# Mutating a nanobody against ribosomal protein uS9

The target is small ribosomal subunit protein uS9 from *Geotalea uraniireducens*.

Target sequence: MAAASFYGTGKRKSSIARVWLKPGTGVITVNHKTLDEYFGRETSKMVVKQPLELTENMGKFDIYVTVCGGGDSGQAGAIKHGITKALLEVDAALRGTLKKAGFVTRDSRIKERKKYGKKAARASFQFSKR

Starting nanobody, numbered sequentially along the chain: QVQLVESGGGLVQPGGSLRLSCAASGFKFYGLIDGWFRQDPGKEREFVAALSSISGTTAYADSVKGRFTISRDNAKNTLYLQMNNPKPEDTAVYYCARGLSVKGYDRPERYQYWGQGTQVTVSS

Here is the predicted structure of the unmutated complex.
């Protein structure tokens, strides 16, 4: 039985990641490549690992990822989000730590950029109608 | 191959203290949840305490809250149960267990690995 696999889906910009965690030794596979083979940029690799480092769980899981869409930074963010979601399936008590760091909220705010950097966005689209 | 071995059981007087140990060996990965259960003859195993390897959170049966403390030494791969102020009703065989899911931490059937048990007897 494969009941020891924990699943999460992550999204960032136009990138979508599917993430499976299982107890293991810390192997991370992305689209059939190692993390180092898949991402050339060190910052992207660091982003992927952030949820594991924050929760002090590096080296405890083998992680399998499929990811599509977007560019390098979007894909790294989607994977980070997916790992966060999968960790919550492993142990829901991680939610407080992950939420405080801002990892739980899906960063689909691209459509909702009106929070800070787009106050004028609703005005710019509706100048003629206000 | 994989083993959990309890130790530290014995006779203790009410109001005293006793510390149980559970040494884990042979595991190629971290377990997700470690637990202590206890059993009276002829009865089902009863949940005592659990500790998540992933979040560090603990849970206790109501009957032992405030008296027992579960902890773990990761360098020694050893789980502990500190039993303070034990009562006669705490008399049982104590088992440590390791599971692959934090969900259902208080259910013995959710644990895949078990020790052989150590007897604790509380009497004056």

All structures and outcomes here are computed, with each effect inferred by comparing predicted interfaces, and none is measured.

## Around the target's Asp91, Lys60 and Phe6

The first variant makes Ser52Gly, Ser53Ala, Thr57Asp and Leu100Phe in the binder. The serines hydrogen-bond to target Asp91 and Lys60 respectively, while Thr57 and Leu100 graze target Ala93 and Phe6. The set leaves the predicted hold far looser than that of the starting design, which remains the running best. No reliable pose emerges, possibly because glycine lacks the hydroxyl that meets Asp91.

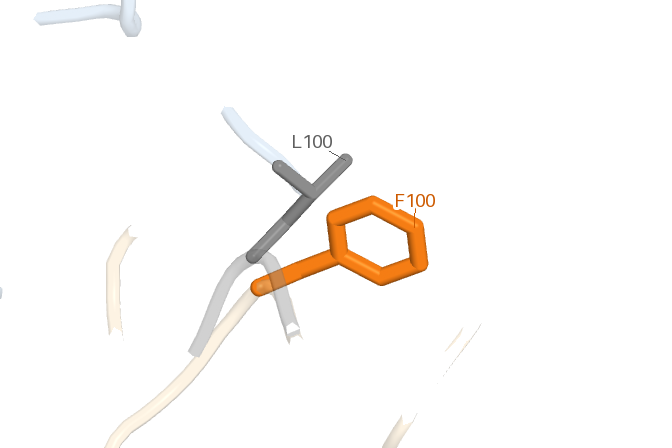
Leu100Phe, with old side chains gray, new ones orange and target residues blue, though none is near enough to draw here. Only one of the repeated predictions is pictured each time, with dashes for its possible hydrogen bonds; the text counts only contacts that most of the models share.

Next come Leu32Ile and Thr57Leu. Leu32 nestles against target Phe6, Pro23 and Phe61, and Thr57 skims Ala93. The prediction: a worse binder. Leu57 rests on Ala93, but Ile32 trades Phe61 for Val90, and contacts with target Asn57 and Leu94 thin out. Isoleucine's earlier branch may fit this hydrophobic patch less well.

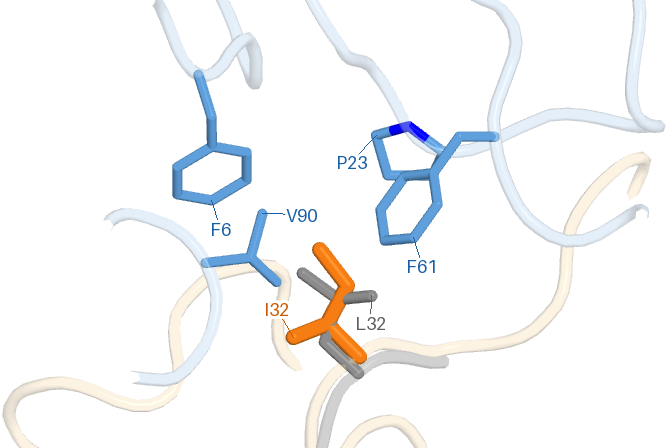
Leu32Ile with target Phe6, Pro23, Phe61 and Val90.

Tyr30Lys, Leu32Asp, Ser53Gln and Ser55Thr alter Leu32's patch, the contacts of Tyr30 and Ser53 with target Lys60, and Ser55, which hydrogen-bonds to Asp91 beside Ala93 and Leu94. Taken together, they appear to disfavor predicted binding strongly. The pose is uncertain, and burying aspartate among hydrophobic residues is one plausible cause.

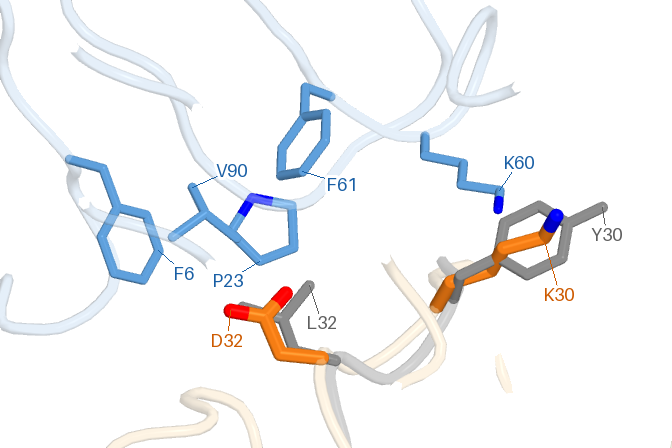
Leu32Asp and Tyr30Lys with target Phe6, Pro23, Lys60 and Phe61.

Another variant combines Phe29Gly, Tyr30Val, Ile54Met and Val102Ile. Phe29 covers target Pro23 and Gly24, Tyr30 meets Lys60, and Val102 meets Asp91. Ile54 sits among target Asn57, Phe61, Val90, Asp91 and Leu94, with a backbone hydrogen bond to Asn57. With these applied, modelled binding is greatly reduced. No dependable pose remains, perhaps because a ring is lost and a snug pocket is disturbed.

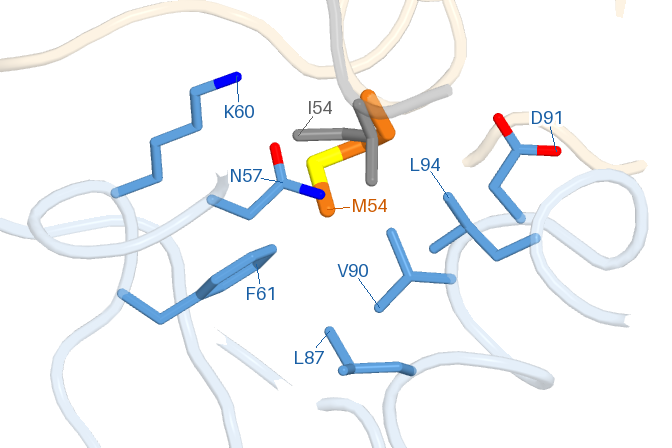
Ile54Met with target Asn57, Phe61, Val90, Asp91 and Leu94.

Lys28His, Tyr30Glu, Ser52Glu and Ile54Val change a faint contact with target Thr25, the Lys60 contact, an Asp91 hydrogen bond and the pocket residue. They leave the computed hold much looser. The binder cannot be placed reliably, and repulsion between Glu52 and target Asp91 may contribute.

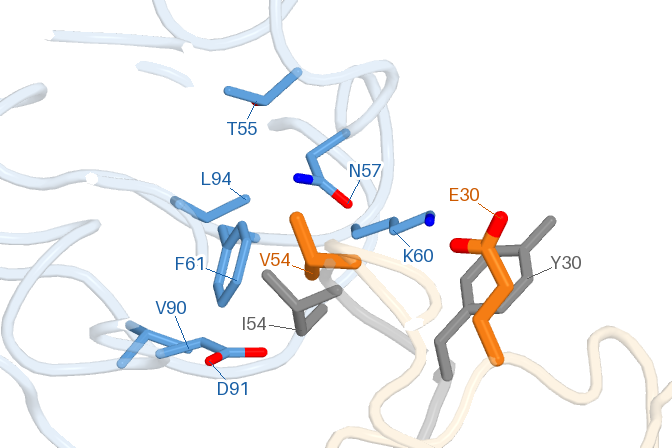
Ile54Val and Tyr30Glu with target Asn57, Lys60, Phe61 and Val90.

Phe29Trp, Tyr30Phe, Leu32Asn and Leu100Arg replace residues facing target Pro23, Gly24, Lys60, Phe61 and Phe6. The prediction: a far worse binder. The pose is again unresolved. Asparagine, though uncharged, is probably still too polar for Leu32's patch.

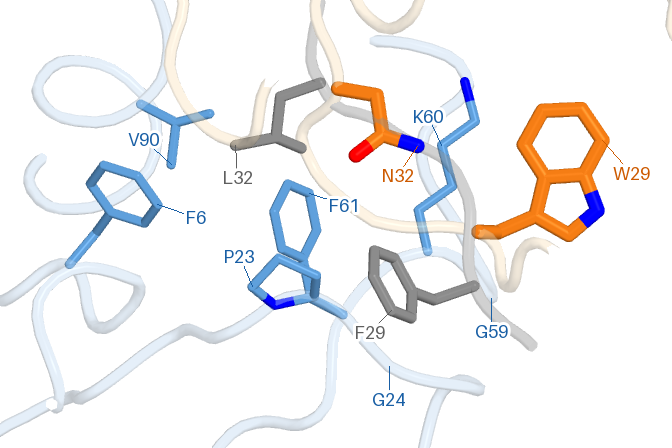
Leu32Asn and Phe29Trp with target Phe6, Pro23, Gly24 and Phe61.

## CDR2 and the target's helical surface

Ser52Arg and Thr57His replace a hydrogen-bond partner of target Asp91 and a light contact with Ala93. As a pair, they appear to disfavor predicted binding heavily. No trustworthy pose results. Arginine complements Asp91 in charge, so its bulk is the likelier problem.

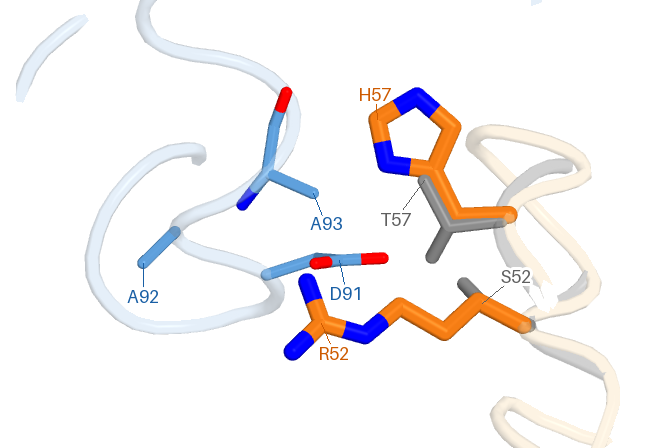
Thr57His and Ser52Arg with target Asp91, Ala92 and Ala93.

Ile54Trp and Leu100Trp enlarge the pocket residue beside target Val90 and the leucine that brushes Phe6. With both applied, expected binding is sharply reduced. The binder finds no settled position, and tryptophan may simply overfill the pocket at 54.

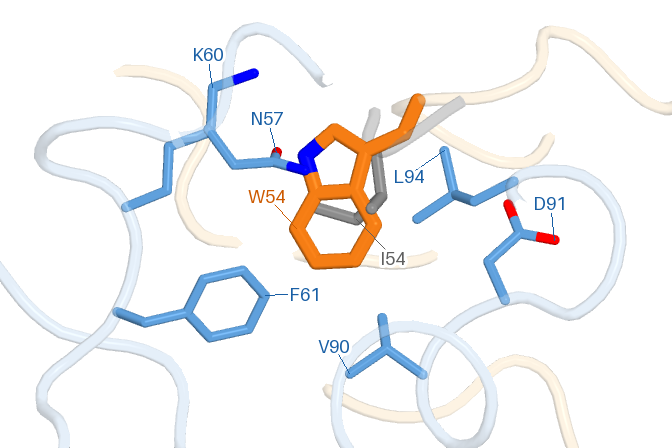
Ile54Trp with target Asn57, Phe61, Val90 and Leu94.

Tyr30Ala and Thr57Arg change the ring against target Lys60 and the threonine near Ala93. They leave the predicted hold about as it was, and neither is kept. Ala30 makes no lasting contact, while Arg57 lies against Ala93. Both positions seem tolerant, unless a loss and a gain cancel.

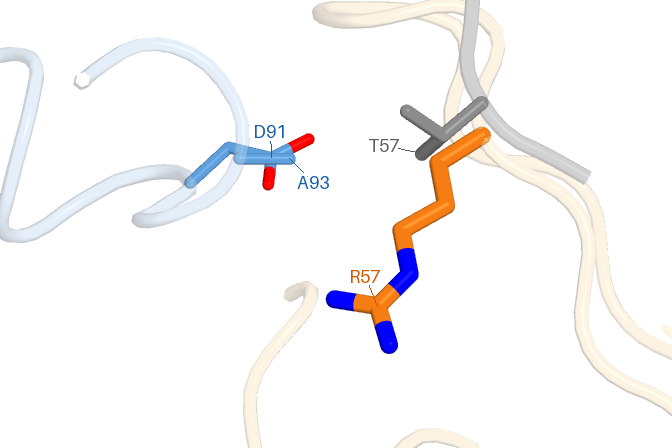
Thr57Arg with target Asp91 and Ala93.

Ile54Leu and Ser55Arg alter the neighbors that share target Asp91 and Leu94. The prediction: a much worse binder. No clear pose forms. Leucine reshapes the pocket contact, and arginine probably cannot reproduce serine's close hydrogen bonding.

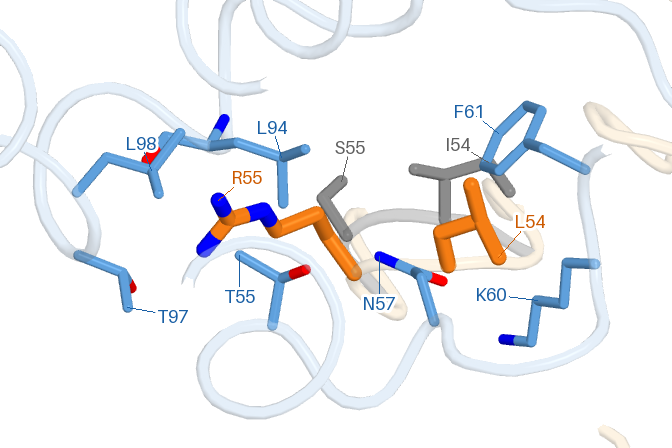
Ile54Leu and Ser55Arg with target Asn57, Phe61, Leu94 and Thr97.

Ser52Pro and Ser53Ala, at the hydrogen bonds to target Asp91 and Lys60, now accompany Ile54Leu and Ser55Arg. Taken as a whole, the set appears to disfavor modelled binding severely. The pose stays undefined, plausibly because neither serine facing Asp91 survives.

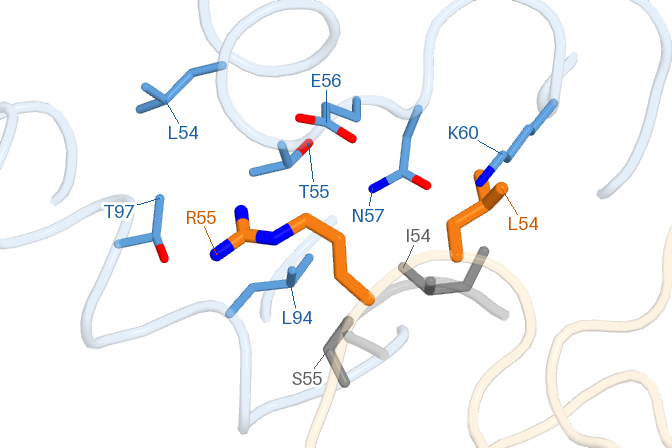
Ile54Leu and Ser55Arg with target Thr55, Asn57, Lys60 and Leu94.

## CDR3, CDR1 and the target's N-terminal region

Leu100Trp returns with Ser101Arg. Leu100 only brushes target Phe6, and Ser101 has no regular partner. With both applied, predicted binding is enhanced, and this variant becomes the running best. The pose shifts: Trp100 reaches target Met1, Arg101 reaches Ala4, and Tyr30 hydrogen-bonds to the Lys60 backbone. Leu32 leaves Phe61, and Ile54 stops packing against Asn57. Longer side chains probably recruit the target's N-terminus, which also suggests that Ile54Trp drove the earlier tryptophan pair's loss.

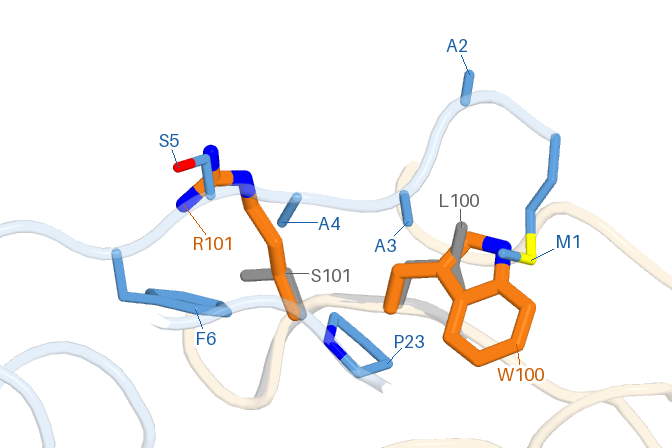
Leu100Trp and Ser101Arg with target Met1, Ala4, Phe6 and Pro23.

On this background come Phe29Tyr and Ser53Leu. Phe29 now touches target Met1, Pro23 and Gly24, and Ser53 bonds to Lys60. The pair leaves the computed hold tighter, and both are carried forward. Tyr29 extends to target Thr25, while Leu53 keeps the Lys60 bond, which runs through the backbone. Leu32 regains Phe61 and Trp100 adds Pro23, although Tyr30 loses its hydrogen bond. Broader packing may explain the gain.

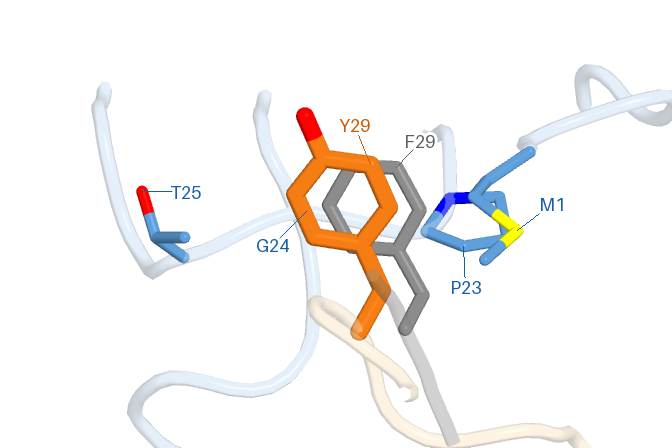
Phe29Tyr with target Met1, Pro23, Gly24 and Thr25.

Phe27Tyr, Ser52Gly, Ser55Thr and Arg101Gly follow. Phe27 has no stable contact, both serines bond to target Asp91, and Arg101 now leans on Phe6. The prediction: a far worse binder than the running best. There is no credible pose. Threonine keeps a hydroxyl but may crowd the site, while the glycines remove contacting side chains altogether.

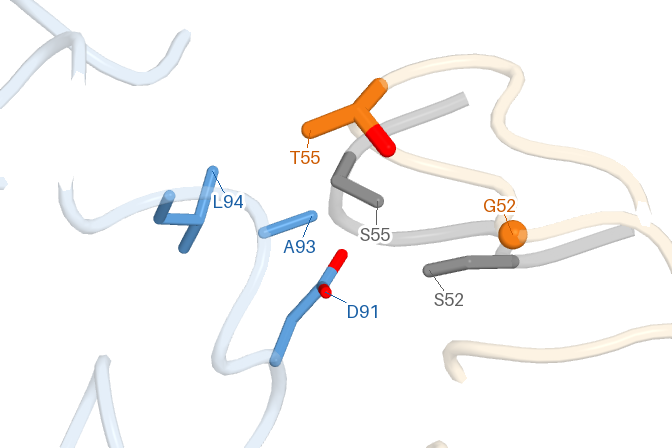
Ser55Thr and Ser52Gly with target Asp91, Ala93 and Leu94.

Leu53Glu, Thr57Asn, Trp100Phe and Tyr113Arg replace residues that meet, in order, target Lys60, Ala93, Met1 with Pro23, and Met1. Together they appear to disfavor predicted binding strongly, and are dropped. Glu53 keeps the backbone bond, but Asn57 of the binder only skims Ala93, Phe100 moves to target Ala3, and Arg113 loses contact. Leu32 gains Pro23, while other contacts with Gly24, Lys60 and Leu94 disappear. Losing aromatic cover over Met1 probably contributes.

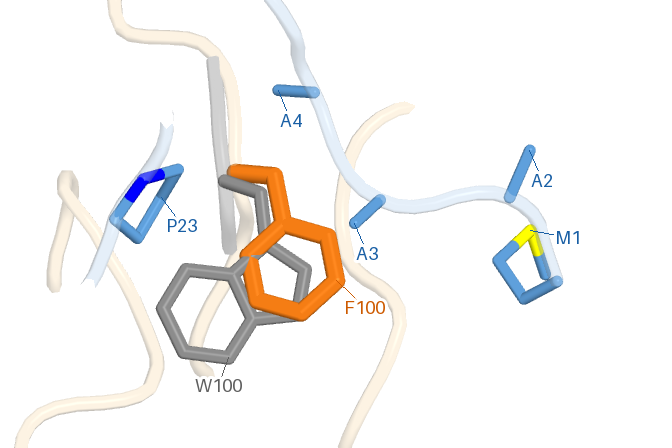
Trp100Phe with target Met1, Ala3, Ala4 and Pro23.

## CDR1 and the pocket by the target's Val90

Tyr30Asn, Gly31Pro, Asp34Ala and Ile54Val come together. Tyr30 rests on target Lys60, Gly31 and Asp34 lack steady partners, and Ile54 fills its pocket. With these applied, modelled binding is enhanced, and all four are kept. Asn30 grazes target Pro23, while Pro31 and Ala34 make no lasting contact. Val54 retains Val90, Asp91 and the Asn57 bond but gives up Phe61 and Leu94, and Ser55 loses its backbone bond to Asp91. The contacts do not explain the gain, though proline might stiffen CDR1. Ile54Val is evidently tolerable here, so its earlier companions may have caused that variant's loss.

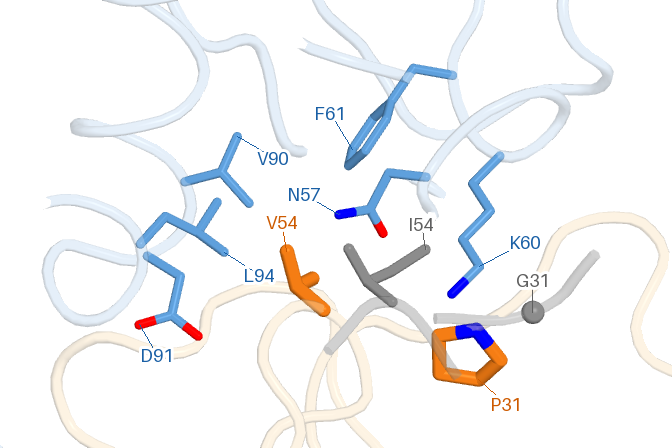
Ile54Val and Gly31Pro with target Asn57, Phe61, Val90 and Asp91.

## What the target asks of a binder

This last variant is the overall best, with a confidently modelled interface and far better predicted binding than the start. It carries Phe29Tyr, Tyr30Asn, Gly31Pro, Asp34Ala, Ser53Leu, Ile54Val, Leu100Trp and Ser101Arg.

Final sequence: QVQLVESGGGLVQPGGSLRLSCAASGFKYNPLIAGWFRQDPGKEREFVAALSLVSGTTAYADSVKGRFTISRDNAKNTLYLQMNNPKPEDTAVYYCARGWRVKGYDRPERYQYWGQGTQVTVSS

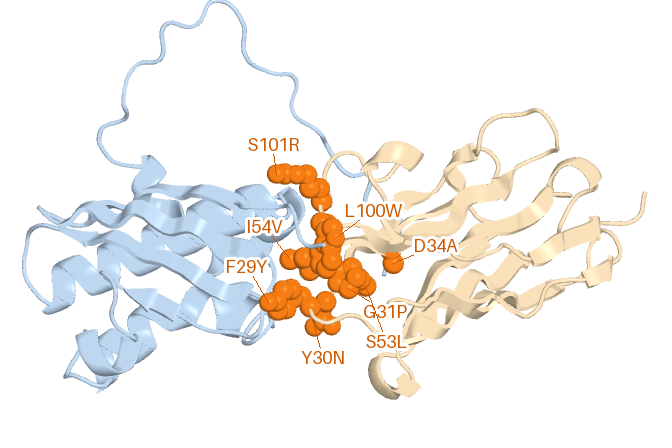
The whole final complex, with the target pale blue, the binder pale orange and side chains that differ from the start as orange spheres.

No mutation is tested alone, so these preferences are inferences. The predictions favor serines at binder positions 52 and 55, hydrogen-bonded to target Asp91, with Val102 alongside. Between the serines, they favor isoleucine or valine at 54, against target Val90. Position 53 bonds through its backbone and accepts leucine, while 30 and 57 allow some variation.

On the neighboring surface, the predictions favor leucine at 32 against target Phe6, Pro23 and Phe61, and tyrosine at 29 over Pro23 to Thr25. They also favor Trp100 with Arg101, reaching target Met1, Ala4 and Phe6.

The changes to avoid are replacing either serine at Asp91, putting polar residues at 32, using leucine, methionine or tryptophan at 54, and shrinking the CDR3 side chains that cover the target's N-terminus. Every variant containing one of these is predicted to bind far worse.